# Reading antibody substitutions against a Se/S carrier protein-like domain

The target is a Se/S carrier protein-like domain-containing protein from Bacillota.

Target sequence: MTLYIKVGSITNAQRSQRSLRQKGYKSIIKKLENPSPQDGCGYMVVVNTYTEEPISILIKEGIQIRGVERK

Starting antibody Fv, with heavy (HC) and light (LC) chains each numbered sequentially: VH: QVQLQQSGAEVKKPGESLKISCKGSGYNIFYQVTGWVRQMPGKGLEWMGIILDLLGIIRYSPSFQGQVTISADKSISTAYMQWSSLKASDTAMYYCARSSNFNLYRLDLTEPGSDVIWGQGTMVTVSS VL: DIQMTQSPSTLSASVGDRVTITCRASQSIYSYLAWYQQKPGKAPKLLIYQASSLQSGVPSRFSGSESGTEFTLTISSLQPDDFATYYCQQGYSTPLTFGQGTKLEIK

Predicted structure:
């Protein structure tokens, strides 16, 4: 599955990508396109995975997650 | 694959406590939104509340705030609804539902692109 | 709270009819509107999300539209399997709210 994890700032996205890489996960940073009025501007980290582990990694790093989409 | 299994039907008396369960299989409830919906006999659907255990978020509809307790146990992938003292007016069908996606500002059961799964329902009957 | 007013409460129709059910929100909810189908003794089934997007596995005769705060579910050619109760639900802000339902009956 592919996780789309909304993390807000570019700084948080870069921290997220680095933390995931250290745990063996490749990821891509994308800017939110057509965000809802409630989403505002921001960035997400996109990662292919068989598990929810990437989300747990980011939470342990203290990264504020604003939303998750699973595809 | 992904399923929600709810606990069996309950017949109770007013004043008794009750805890009903909603077990997610094929995924862990901890990571995703679980909502609770009441349907009184012959009536429509009512949103009771939502839990996103991952972020420690529990939100109640104002009508149910203080009337029920929503909780979860990630170790067994199970969400709960609990009454400390049942009333006859609590007689209803109770559904749990899962949404694979979430947005922190909406916490909707139908977040766009979500895979949405409903449990089979738990009938609760409260009578003297 | 955002109130959802659904109409009609009951609708009688024949197989093959075009059926329209409406829902009005008490304020702007943008496109955060879902339509559910429910048959007696069964859990609700999601038909439409985000006002007009068809859920996977739902027949294409179902469609949704919006205009301002008014939302419409249309069944283009009613089938026997479509006799059920339909609910709208706003997903814009908590508390999430449902319309009171529309019972679609066979004429």
């Amino acid at each position: 599955m592919t996780l789309y994890i909304k993390v807000g700032s570019i700084t948080n996205a870069q921290r997220s990508q680095r933390s995931l890489r250290q745990k063996g996960y490749k990821s891509i940073i994308k800017k939110l396109e057509n965000p809802s009025p409630q989403d505002g501007c921001g960035y997400m980290v996109v990662v292919n995975t068989y598990t929810e582990e990437p989300i747990s990694i980011l939470i342990k790093e203290g990264i504020q997650i604003r939303g998750v989409e699973r595809k | 694959q992904v399923q929600l299994q709810q606990s069996g039907a309950e017949v109770k008396k007013p004043g008794e406590s009750l805890k009903i369960s909603c077990k997610g299989s094929g995924y862990n409830i901890f990571y995703q939104v679980t909502g609770w919906v009441r349907q009184m006999p012959g009536k429509g659907l009512e949103w009771m509340g939502i839990i996103l255990d991952l972020l420690g978020i529990i939100r109640y509809s104002p009508s149910f705030q203080g009337q029920v307790t929503i909780s979860a146990d990630k170790s067994i992938s199970t969400a709960y609804m609990q009454w400390s003292s049942l009333k006859a007016s609590d007689t209803a069908m109770y559904y749990c539902a899962r949404s694979s996606n979430f947005n922190l500002y909406r916490l909707d059961l139908t977040e766009p692109g979500s895979d949405v799964i409903w449990g089979q329902g738990t009938m609760v009957t409260v009578s003297s | 709270d955002i109130q959802m007013t659904q109409s009609p409460s009951t609708l009688s129709a024949s197989v093959g009819d075009r059926v329209t059910i409406t829902c009005r929100a008490s304020q702007s909810i943008y496109s955060y509107l879902a339509w559910y189908q429910q048959k007696p003794g069964k859990a609700p089934k999601l038909l439409i999300y985000q006002a007009s997007s068809l859920q996977s596995g739902v027949p294409s005769r179902f469609s949704g539209s919006e205009s301002g705060t008014e939302f419409t579910l249309t069944i283009s050619s009613l089938q026997p399997d479509d006799f059920a109760t339909y609910y709208c639900q706003q997903g814009y802000s908590t508390p999430l709210t449902f319309g009171q339902g529309t019972k679609l009956e066979i004429k």

All structures and substitution effects described here come from computational prediction, not measurement.

## LC Tyr32Ser

Does LC Tyr32Ser do anything to binding at all?

Prediction: Yes, it strengthens it. The CDR-L1 tyrosine only grazes target Ser36 and Gln38, and serine makes no lasting contact. Meanwhile HC Arg106 gains a salt bridge to target Asp39, which may explain the improvement. This variant becomes the parent, the design on which further substitutions are made.

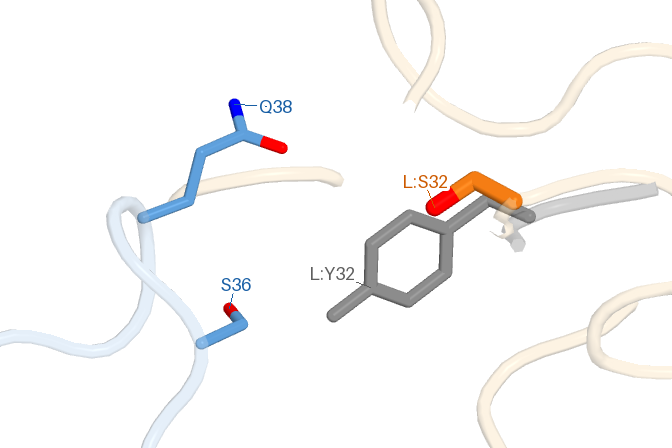
LC Tyr32Ser near target Ser36 and Gln38, with the old side chain gray, the new one orange and target residues blue. In every panel, a dashed line is a polar contact in that particular model; the description keeps to bonds found in a majority of the models.

## HC Leu104Val + LC Ser32Tyr

Is HC Leu104Val + LC Ser32Tyr bad news for binding?

Prediction: No, binding improves. In CDR-H3, valine keeps leucine's backbone hydrogen bond and packing with target Arg66. HC Tyr105 now also touches that arginine. HC Arg106 trades its salt bridge for a hydrogen bond to target Gln38, which the LC Tyr92 backbone also engages.

With LC Tyr32 restored, HC Val104 is the only difference from the start, so it earns the credit over that design. Its β-branched shape may suit pairing with a target strand. This is the new parent.

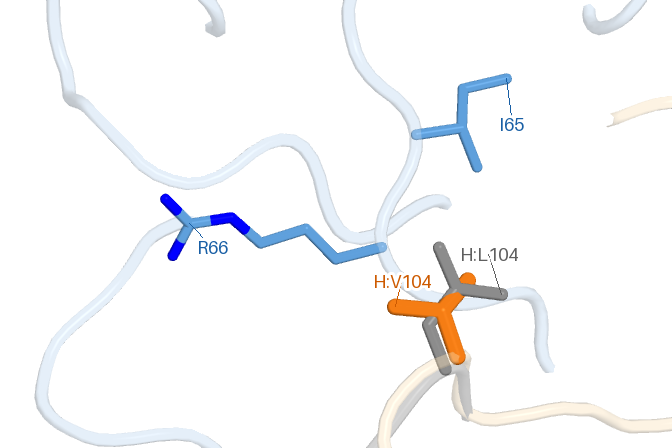
HC Leu104Val beside target Ile65 and Arg66.

## HC Asn101Thr + HC Arg106Val

Does HC Asn101Thr + HC Arg106Val reduce affinity for the target?

Prediction: Yes, sharply. HC Thr101 still rests against target Glu69 but lacks asparagine's hydrogen bond to the target Arg70 backbone. HC Val106 removes a positive charge near target Lys6, yet cannot replace arginine's hydrogen bonds to target Ser36 and Gln38. Either loss could be responsible, and the parent stays.

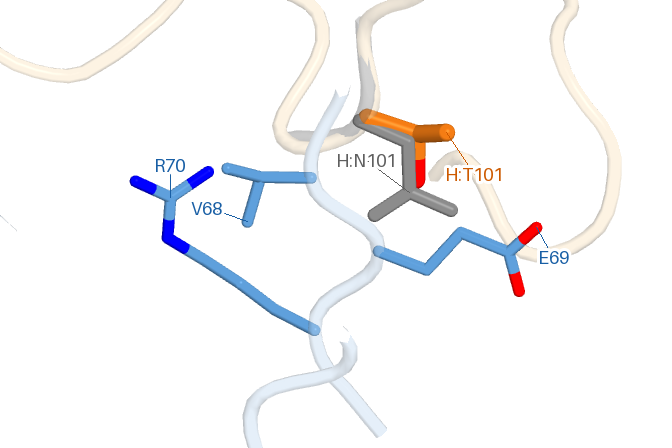
HC Asn101Thr beside target Val68, Glu69 and Arg70.

## HC Asn103His + LC Tyr32Ser

Is HC Asn103His + LC Tyr32Ser tolerated without loss of affinity?

Prediction: No, affinity falls. Histidine keeps the hydrogen bond to target Asp39 and adds packing with target Lys6, Asp39 and Arg66. The HC Arg106 salt bridge returns, but HC Tyr105 loses target Arg66 and LC Tyr30 loses target Pro37. Since LC Ser32 helped earlier, histidine is the likelier culprit, though it is not tested alone. Neither is kept.

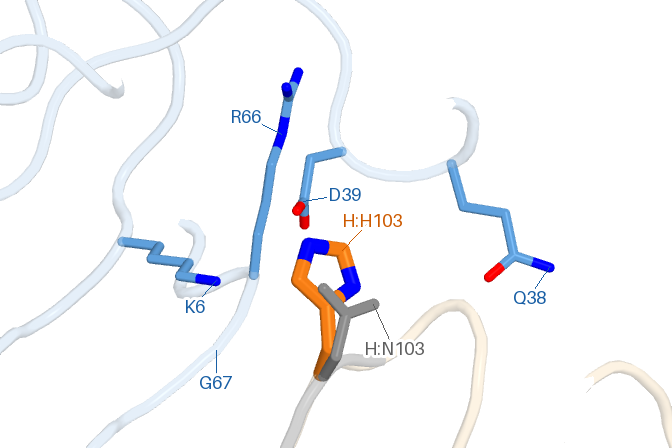
HC Asn103His among target Lys6, Asp39 and Arg66.

## HC Val33Leu + HC Leu54Val

Does HC Val33Leu + HC Leu54Val change binding at all?

Prediction: Yes, it strengthens it. HC position 33, in CDR-H1, has no steady target contact either way. In CDR-H2, valine meets target Ile55 and Ile59 as leucine did, and neighboring HC Leu55 now reaches target Ile59 too. The shorter side chain may let the loop settle against this hydrophobic helix face, although an indirect effect of HC Leu33 is also possible. Both pass into the new parent.

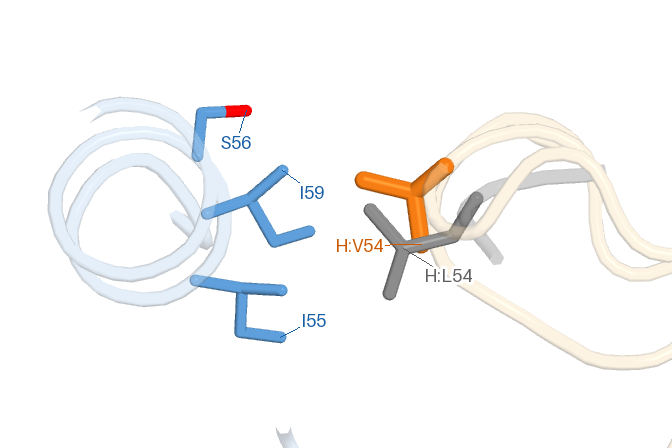
HC Leu54Val beside target Ile55, Ser56 and Ile59.

## HC Tyr31Phe + HC Val54Leu

Is HC Tyr31Phe + HC Val54Leu bad news for binding?

Prediction: No, it is roughly neutral. In CDR-H1, phenylalanine gives up the hydrogen bond to target Ser56 but retains packing with target Glu52 and Ile55 and the backbone hydrogen bond to target Arg70. HC Leu55 loses target Ile59, while HC Tyr105 gains target Asp39. The hydroxyl at HC position 31 looks dispensable, unless the substitutions offset each other. The parent is unchanged.

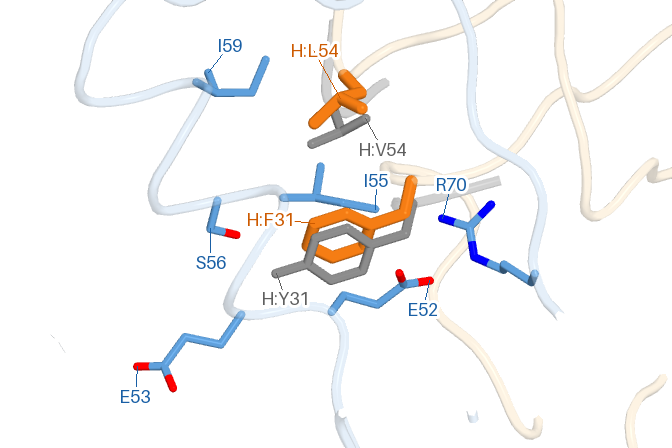
HC Tyr31Phe and HC Val54Leu near target Glu52, Ile55, Ser56, Ile59 and Arg70.

## HC Val54Tyr + LC Tyr32Gln

Does HC Val54Tyr + LC Tyr32Gln lower affinity?

Prediction: Yes, by a wide margin. HC Tyr54 still contacts target Ile55 and Ile59, but HC Leu55 loses target Ile59 and HC Phe102 loses target Ile65. LC Gln32 gives up tyrosine's faint contact with the target loop. The bulky new ring may displace its neighbors, though glutamine could share the blame. Both are dropped.

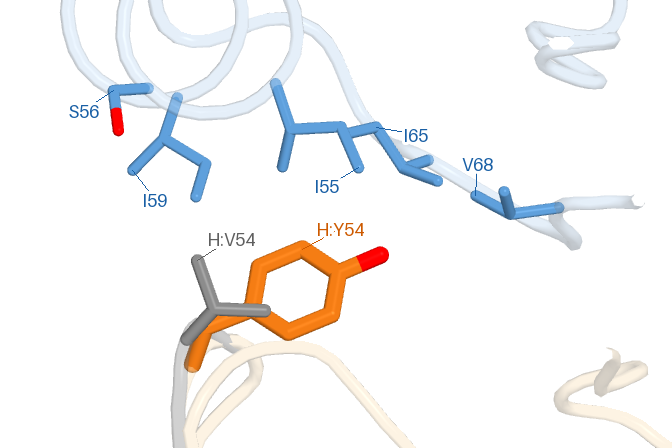
HC Val54Tyr near target Ile55, Ile59 and Ile65.

## HC Tyr31Leu

Is HC Tyr31Leu tolerated without loss of affinity?

Prediction: No, affinity drops. Leucine retains target Glu52 and the backbone bond to target Arg70, but loses target Ile55 and Ser56. HC Val54 also slips off target Ile55. Set beside the phenylalanine result, this suggests that the ring matters more than its hydroxyl. The parent keeps tyrosine.

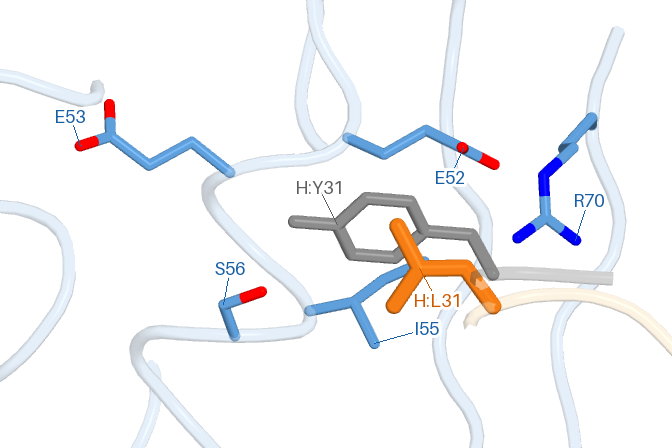
HC Tyr31Leu near target Glu52, Ile55, Ser56 and Arg70.

## HC Tyr31Arg + HC Arg106Lys

Does HC Tyr31Arg + HC Arg106Lys have any effect on binding?

Prediction: Yes, it weakens it greatly. HC Arg31 forms a salt bridge with target Glu52 but no bond to target Ser56, while HC Gln32 loses target Arg70 and HC Val54 loses target Ile55. HC Lys106 keeps the positive charge, yet lacks the hydrogen bonds that arginine's broad guanidinium group makes to target Ser36 and Gln38. Favorable charge apparently cannot offset these losses, and the pair is discarded.

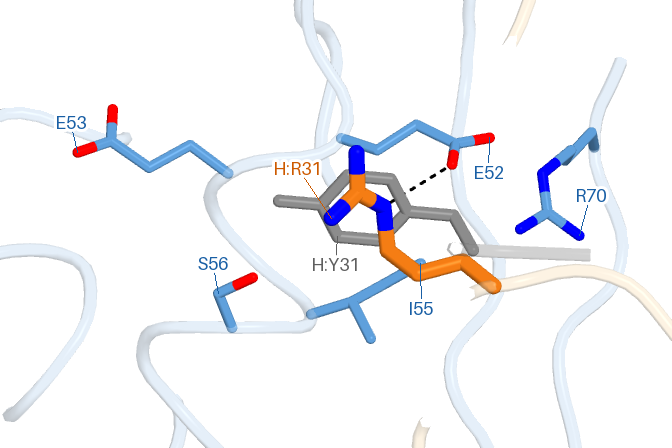
HC Tyr31Arg near target Glu52, Ile55, Ser56 and Arg70.

## HC Phe102Glu

Is HC Phe102Glu bad news for binding?

Prediction: Yes, binding suffers badly. This CDR-H3 phenylalanine lies against target Ile65, Gly67 and Val68, and its backbone hydrogen-bonds to the backbone of that valine. With glutamate, the binder cannot be placed reliably, so its new contacts are unknown. A charged group is probably costly on such a nonpolar patch. The parent stands.

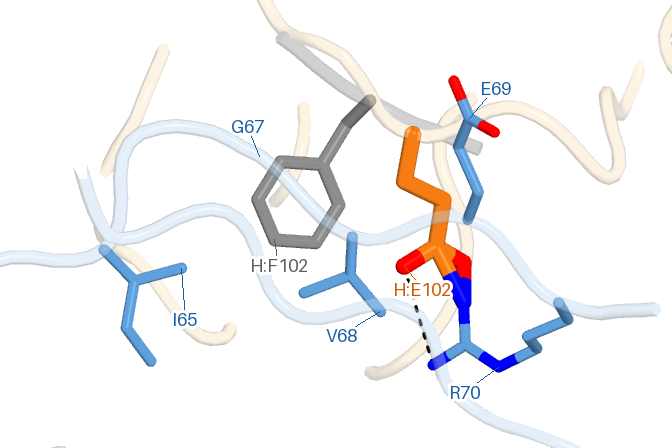
HC Phe102Glu with target Ile65, Gly67 and Val68.

## HC Tyr31Trp + HC Arg106Tyr

Does HC Tyr31Trp + HC Arg106Tyr reduce affinity?

Prediction: Yes, it decreases. Tryptophan preserves packing with target Glu52 and Ile55 but not the bond to target Ser56, and HC Val54 loses target Ile55 and Ile59, perhaps crowded out by the larger ring. HC Tyr106 hydrogen-bonds to target Ser36 and the Gln38 backbone, but LC Tyr92 loses its bond to that glutamine. Either substitution may contribute, and neither is kept.

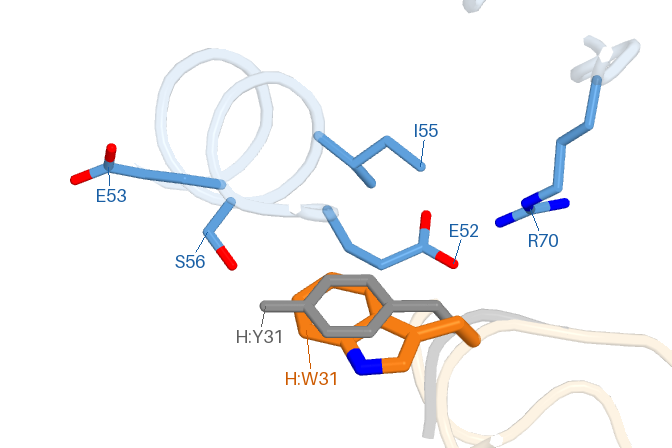
HC Tyr31Trp near target Glu52, Ile55, Ser56 and Arg70.

## HC Asn103Gln + LC Tyr32Ile

Is HC Asn103Gln + LC Tyr32Ile tolerated with affinity intact?

Prediction: No, affinity declines. The longer amide bonds to target Lys6 instead of Asp39, while LC Ile32 only brushes target Gln38. HC Tyr105 moves from target Arg66 to Ser36 and Asp39, HC Phe102 loses target Ile65, and HC Arg106 loses its bond to target Ser36. As with histidine, a larger residue at HC position 103 may unsettle the loop, though the LC change clouds the comparison. The parent remains.

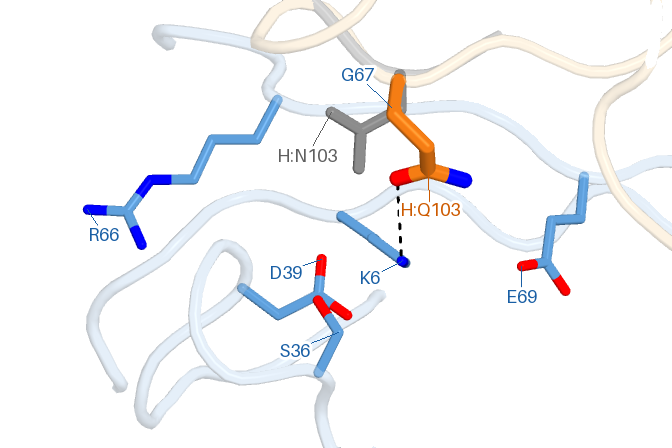
HC Asn103Gln near target Lys6, Asp39 and Arg66.

## HC Arg106Gly + LC Tyr32Phe

Does HC Arg106Gly + LC Tyr32Phe do anything to binding?

Prediction: Yes, it weakens it severely. Glycine forfeits the hydrogen bonds to target Ser36 and Gln38 and leaves only a glancing contact. LC Phe32 settles against target Gln38, apparently without compensating. Removing the whole arginine side chain is the more plausible cause, and the variant is set aside.

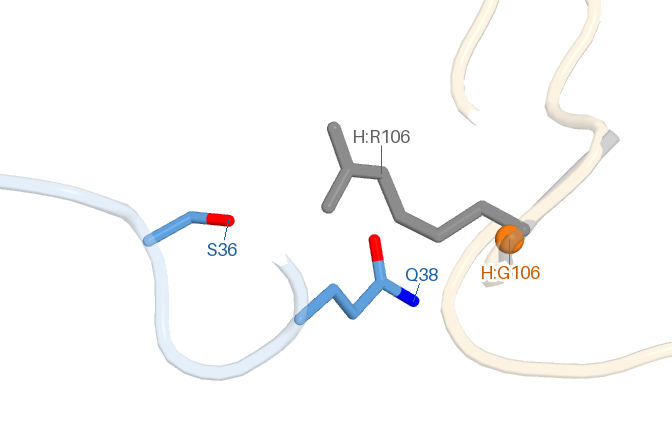
HC Arg106Gly beside target Ser36 and Gln38.

## HC Tyr105Phe

Is HC Tyr105Phe bad news for binding?

Prediction: No, it makes little difference. Both rings lie against target Gln38 and Arg66, and the parent's hydroxyl makes no hydrogen bond to the target. Packing therefore seems to be this position's role. With nothing gained, tyrosine stays.

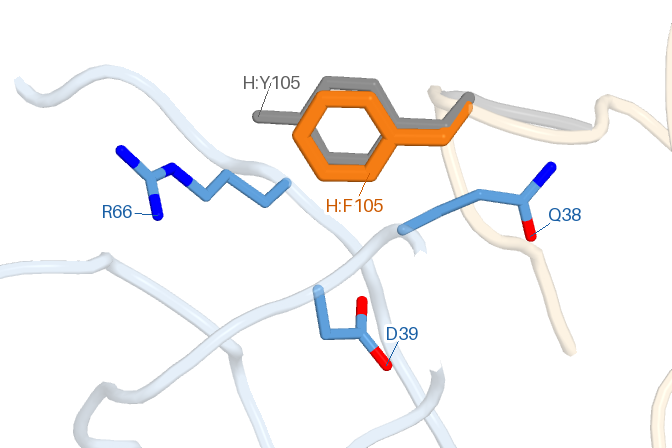
HC Tyr105Phe near target Gln38, Asp39 and Arg66.

## HC Arg106Tyr + LC Tyr30Phe

Does HC Arg106Tyr + LC Tyr30Phe lower affinity?

Prediction: Yes, steeply. HC Tyr106 again bonds to target Ser36 and the Gln38 backbone, but LC Tyr92 loses both its packing and its bond with that glutamine. LC Phe30 only skims target Pro37, where tyrosine made firm contact. Both HC Tyr106 variants disturb LC Tyr92, suggesting competition around target Gln38, although the cost of LC Phe30 cannot be separated. The parent is retained.

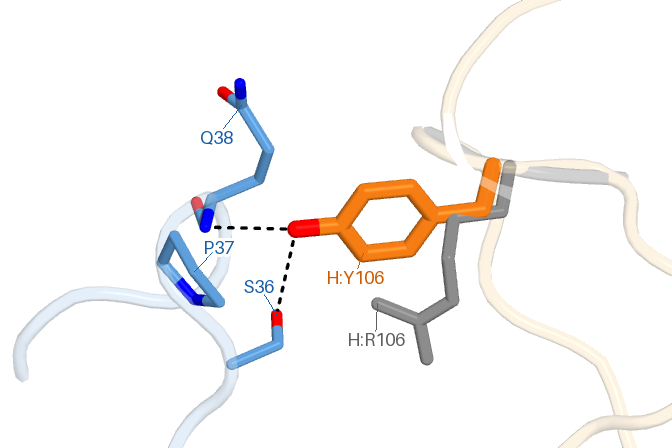
HC Arg106Tyr beside target Ser36, Pro37 and Gln38.

## HC Phe30Trp + HC Phe102Ser

Is HC Phe30Trp + HC Phe102Ser tolerated without loss of affinity?

Prediction: No, the loss is large, and no dependable bound arrangement emerges. In the parent, HC Phe30 merely grazes target Ser56, whereas HC Phe102 covers target Ile65, Gly67 and Val68. Given the glutamate result, losing that cover is the likelier explanation, though tryptophan may add to it. Neither goes forward.

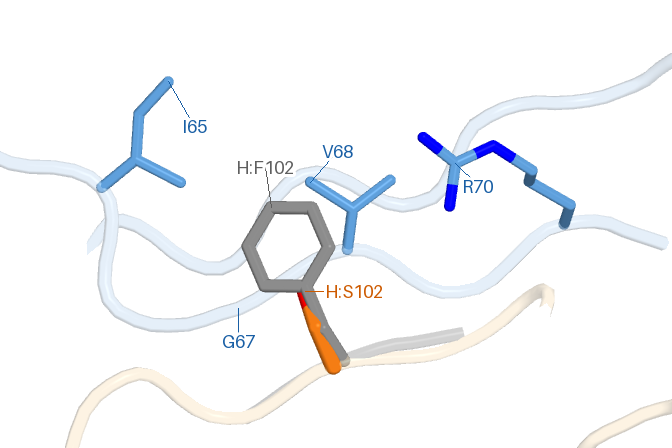
HC Phe102Ser with target Ile65, Gly67 and Val68.

## HC Tyr31Pro

Does HC Tyr31Pro change binding at all?

Prediction: Yes, it weakens it. Proline touches target Ile55 and Val68 but gives up target Glu52, Ser56 and the backbone bond to Arg70. HC Gln32 loses target Arg70, and HC Val54 loses both target isoleucines. Proline's constrained backbone may reshape CDR-H1, compounding the loss of the aromatic ring. The parent is unchanged.

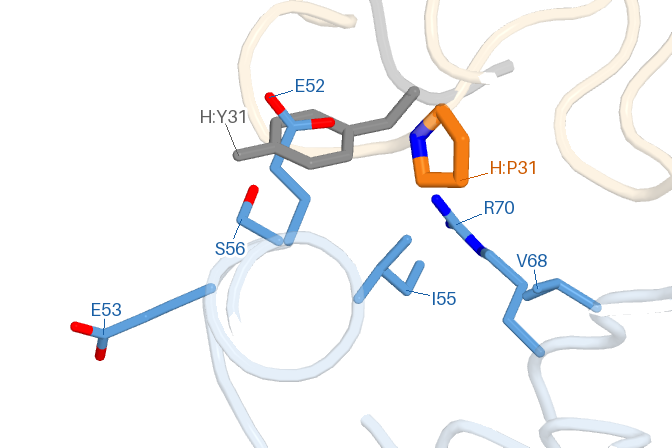
HC Tyr31Pro near target Glu52, Ile55, Val68 and Arg70.

## HC Tyr105Leu + HC Arg106Asn

Is HC Tyr105Leu + HC Arg106Asn bad news for binding?

Prediction: Yes, binding suffers. Leucine keeps target Gln38 but loses target Arg66. Asparagine still hydrogen-bonds to target Gln38 but no longer to Ser36. LC Tyr32 picks up that serine bond and packs with the glutamine, which may soften the loss. Both shortened side chains are suspects, and neither is adopted.

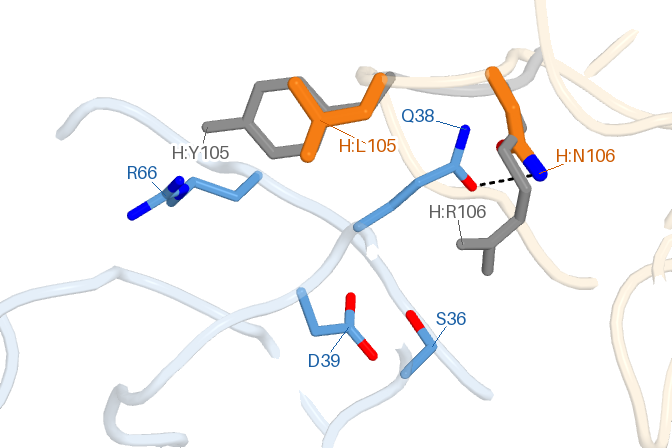
HC Tyr105Leu and HC Arg106Asn near target Ser36, Gln38, Asp39 and Arg66.

## What this target wants from a binder

The best design carries HC Val33Leu + HC Leu54Val + HC Leu104Val. It is predicted to bind far better than the start, with a confidently modelled interface.

Final sequence: VH: QVQLQQSGAEVKKPGESLKISCKGSGYNIFYQLTGWVRQMPGKGLEWMGIILDVLGIIRYSPSFQGQVTISADKSISTAYMQWSSLKASDTAMYYCARSSNFNVYRLDLTEPGSDVIWGQGTMVTVSS VL: DIQMTQSPSTLSASVGDRVTITCRASQSIYSYLAWYQQKPGKAPKLLIYQASSLQSGVPSRFSGSESGTEFTLTISSLQPDDFATYYCQQGYSTPLTFGQGTKLEIK

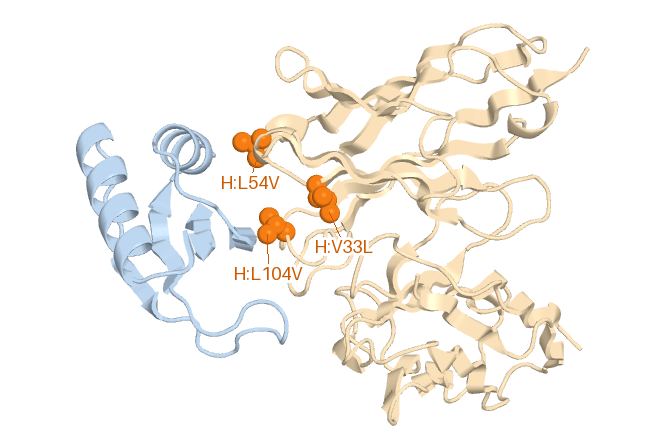
The whole final complex, with the target pale blue, the binder pale orange and side chains that differ from the start as orange spheres.

The predictions favor a CDR-H3 that hydrogen-bonds along the target strand from Arg66 to Arg70. HC Phe102 supplies a large hydrophobic ring, HC Val104 suits its place better than leucine, and HC position 105 accepts tyrosine or phenylalanine. Short amides appear to suit HC Asn101 and Asn103, which reach the target Arg70 backbone and Asp39, respectively.

At the target loop from Ser36 to Gln38, they favor the long hydrogen-bond donor HC Arg106, supported by LC Tyr30 and Tyr92. Every variant replacing this arginine fares worse, although each also carries another substitution.

Along the target helix, they favor tyrosine or phenylalanine at HC position 31 and a compact aliphatic residue at HC position 54, with HC Leu55 beside it, against target Ile55 and Ile59.

The predictions argue against polar or charged residues at HC position 102, nonaromatic residues at HC position 31 and, more tentatively, extra bulk at HC positions 31, 54 and 103. Above all, avoid gaining a contact at one position by dislodging those of its neighbors.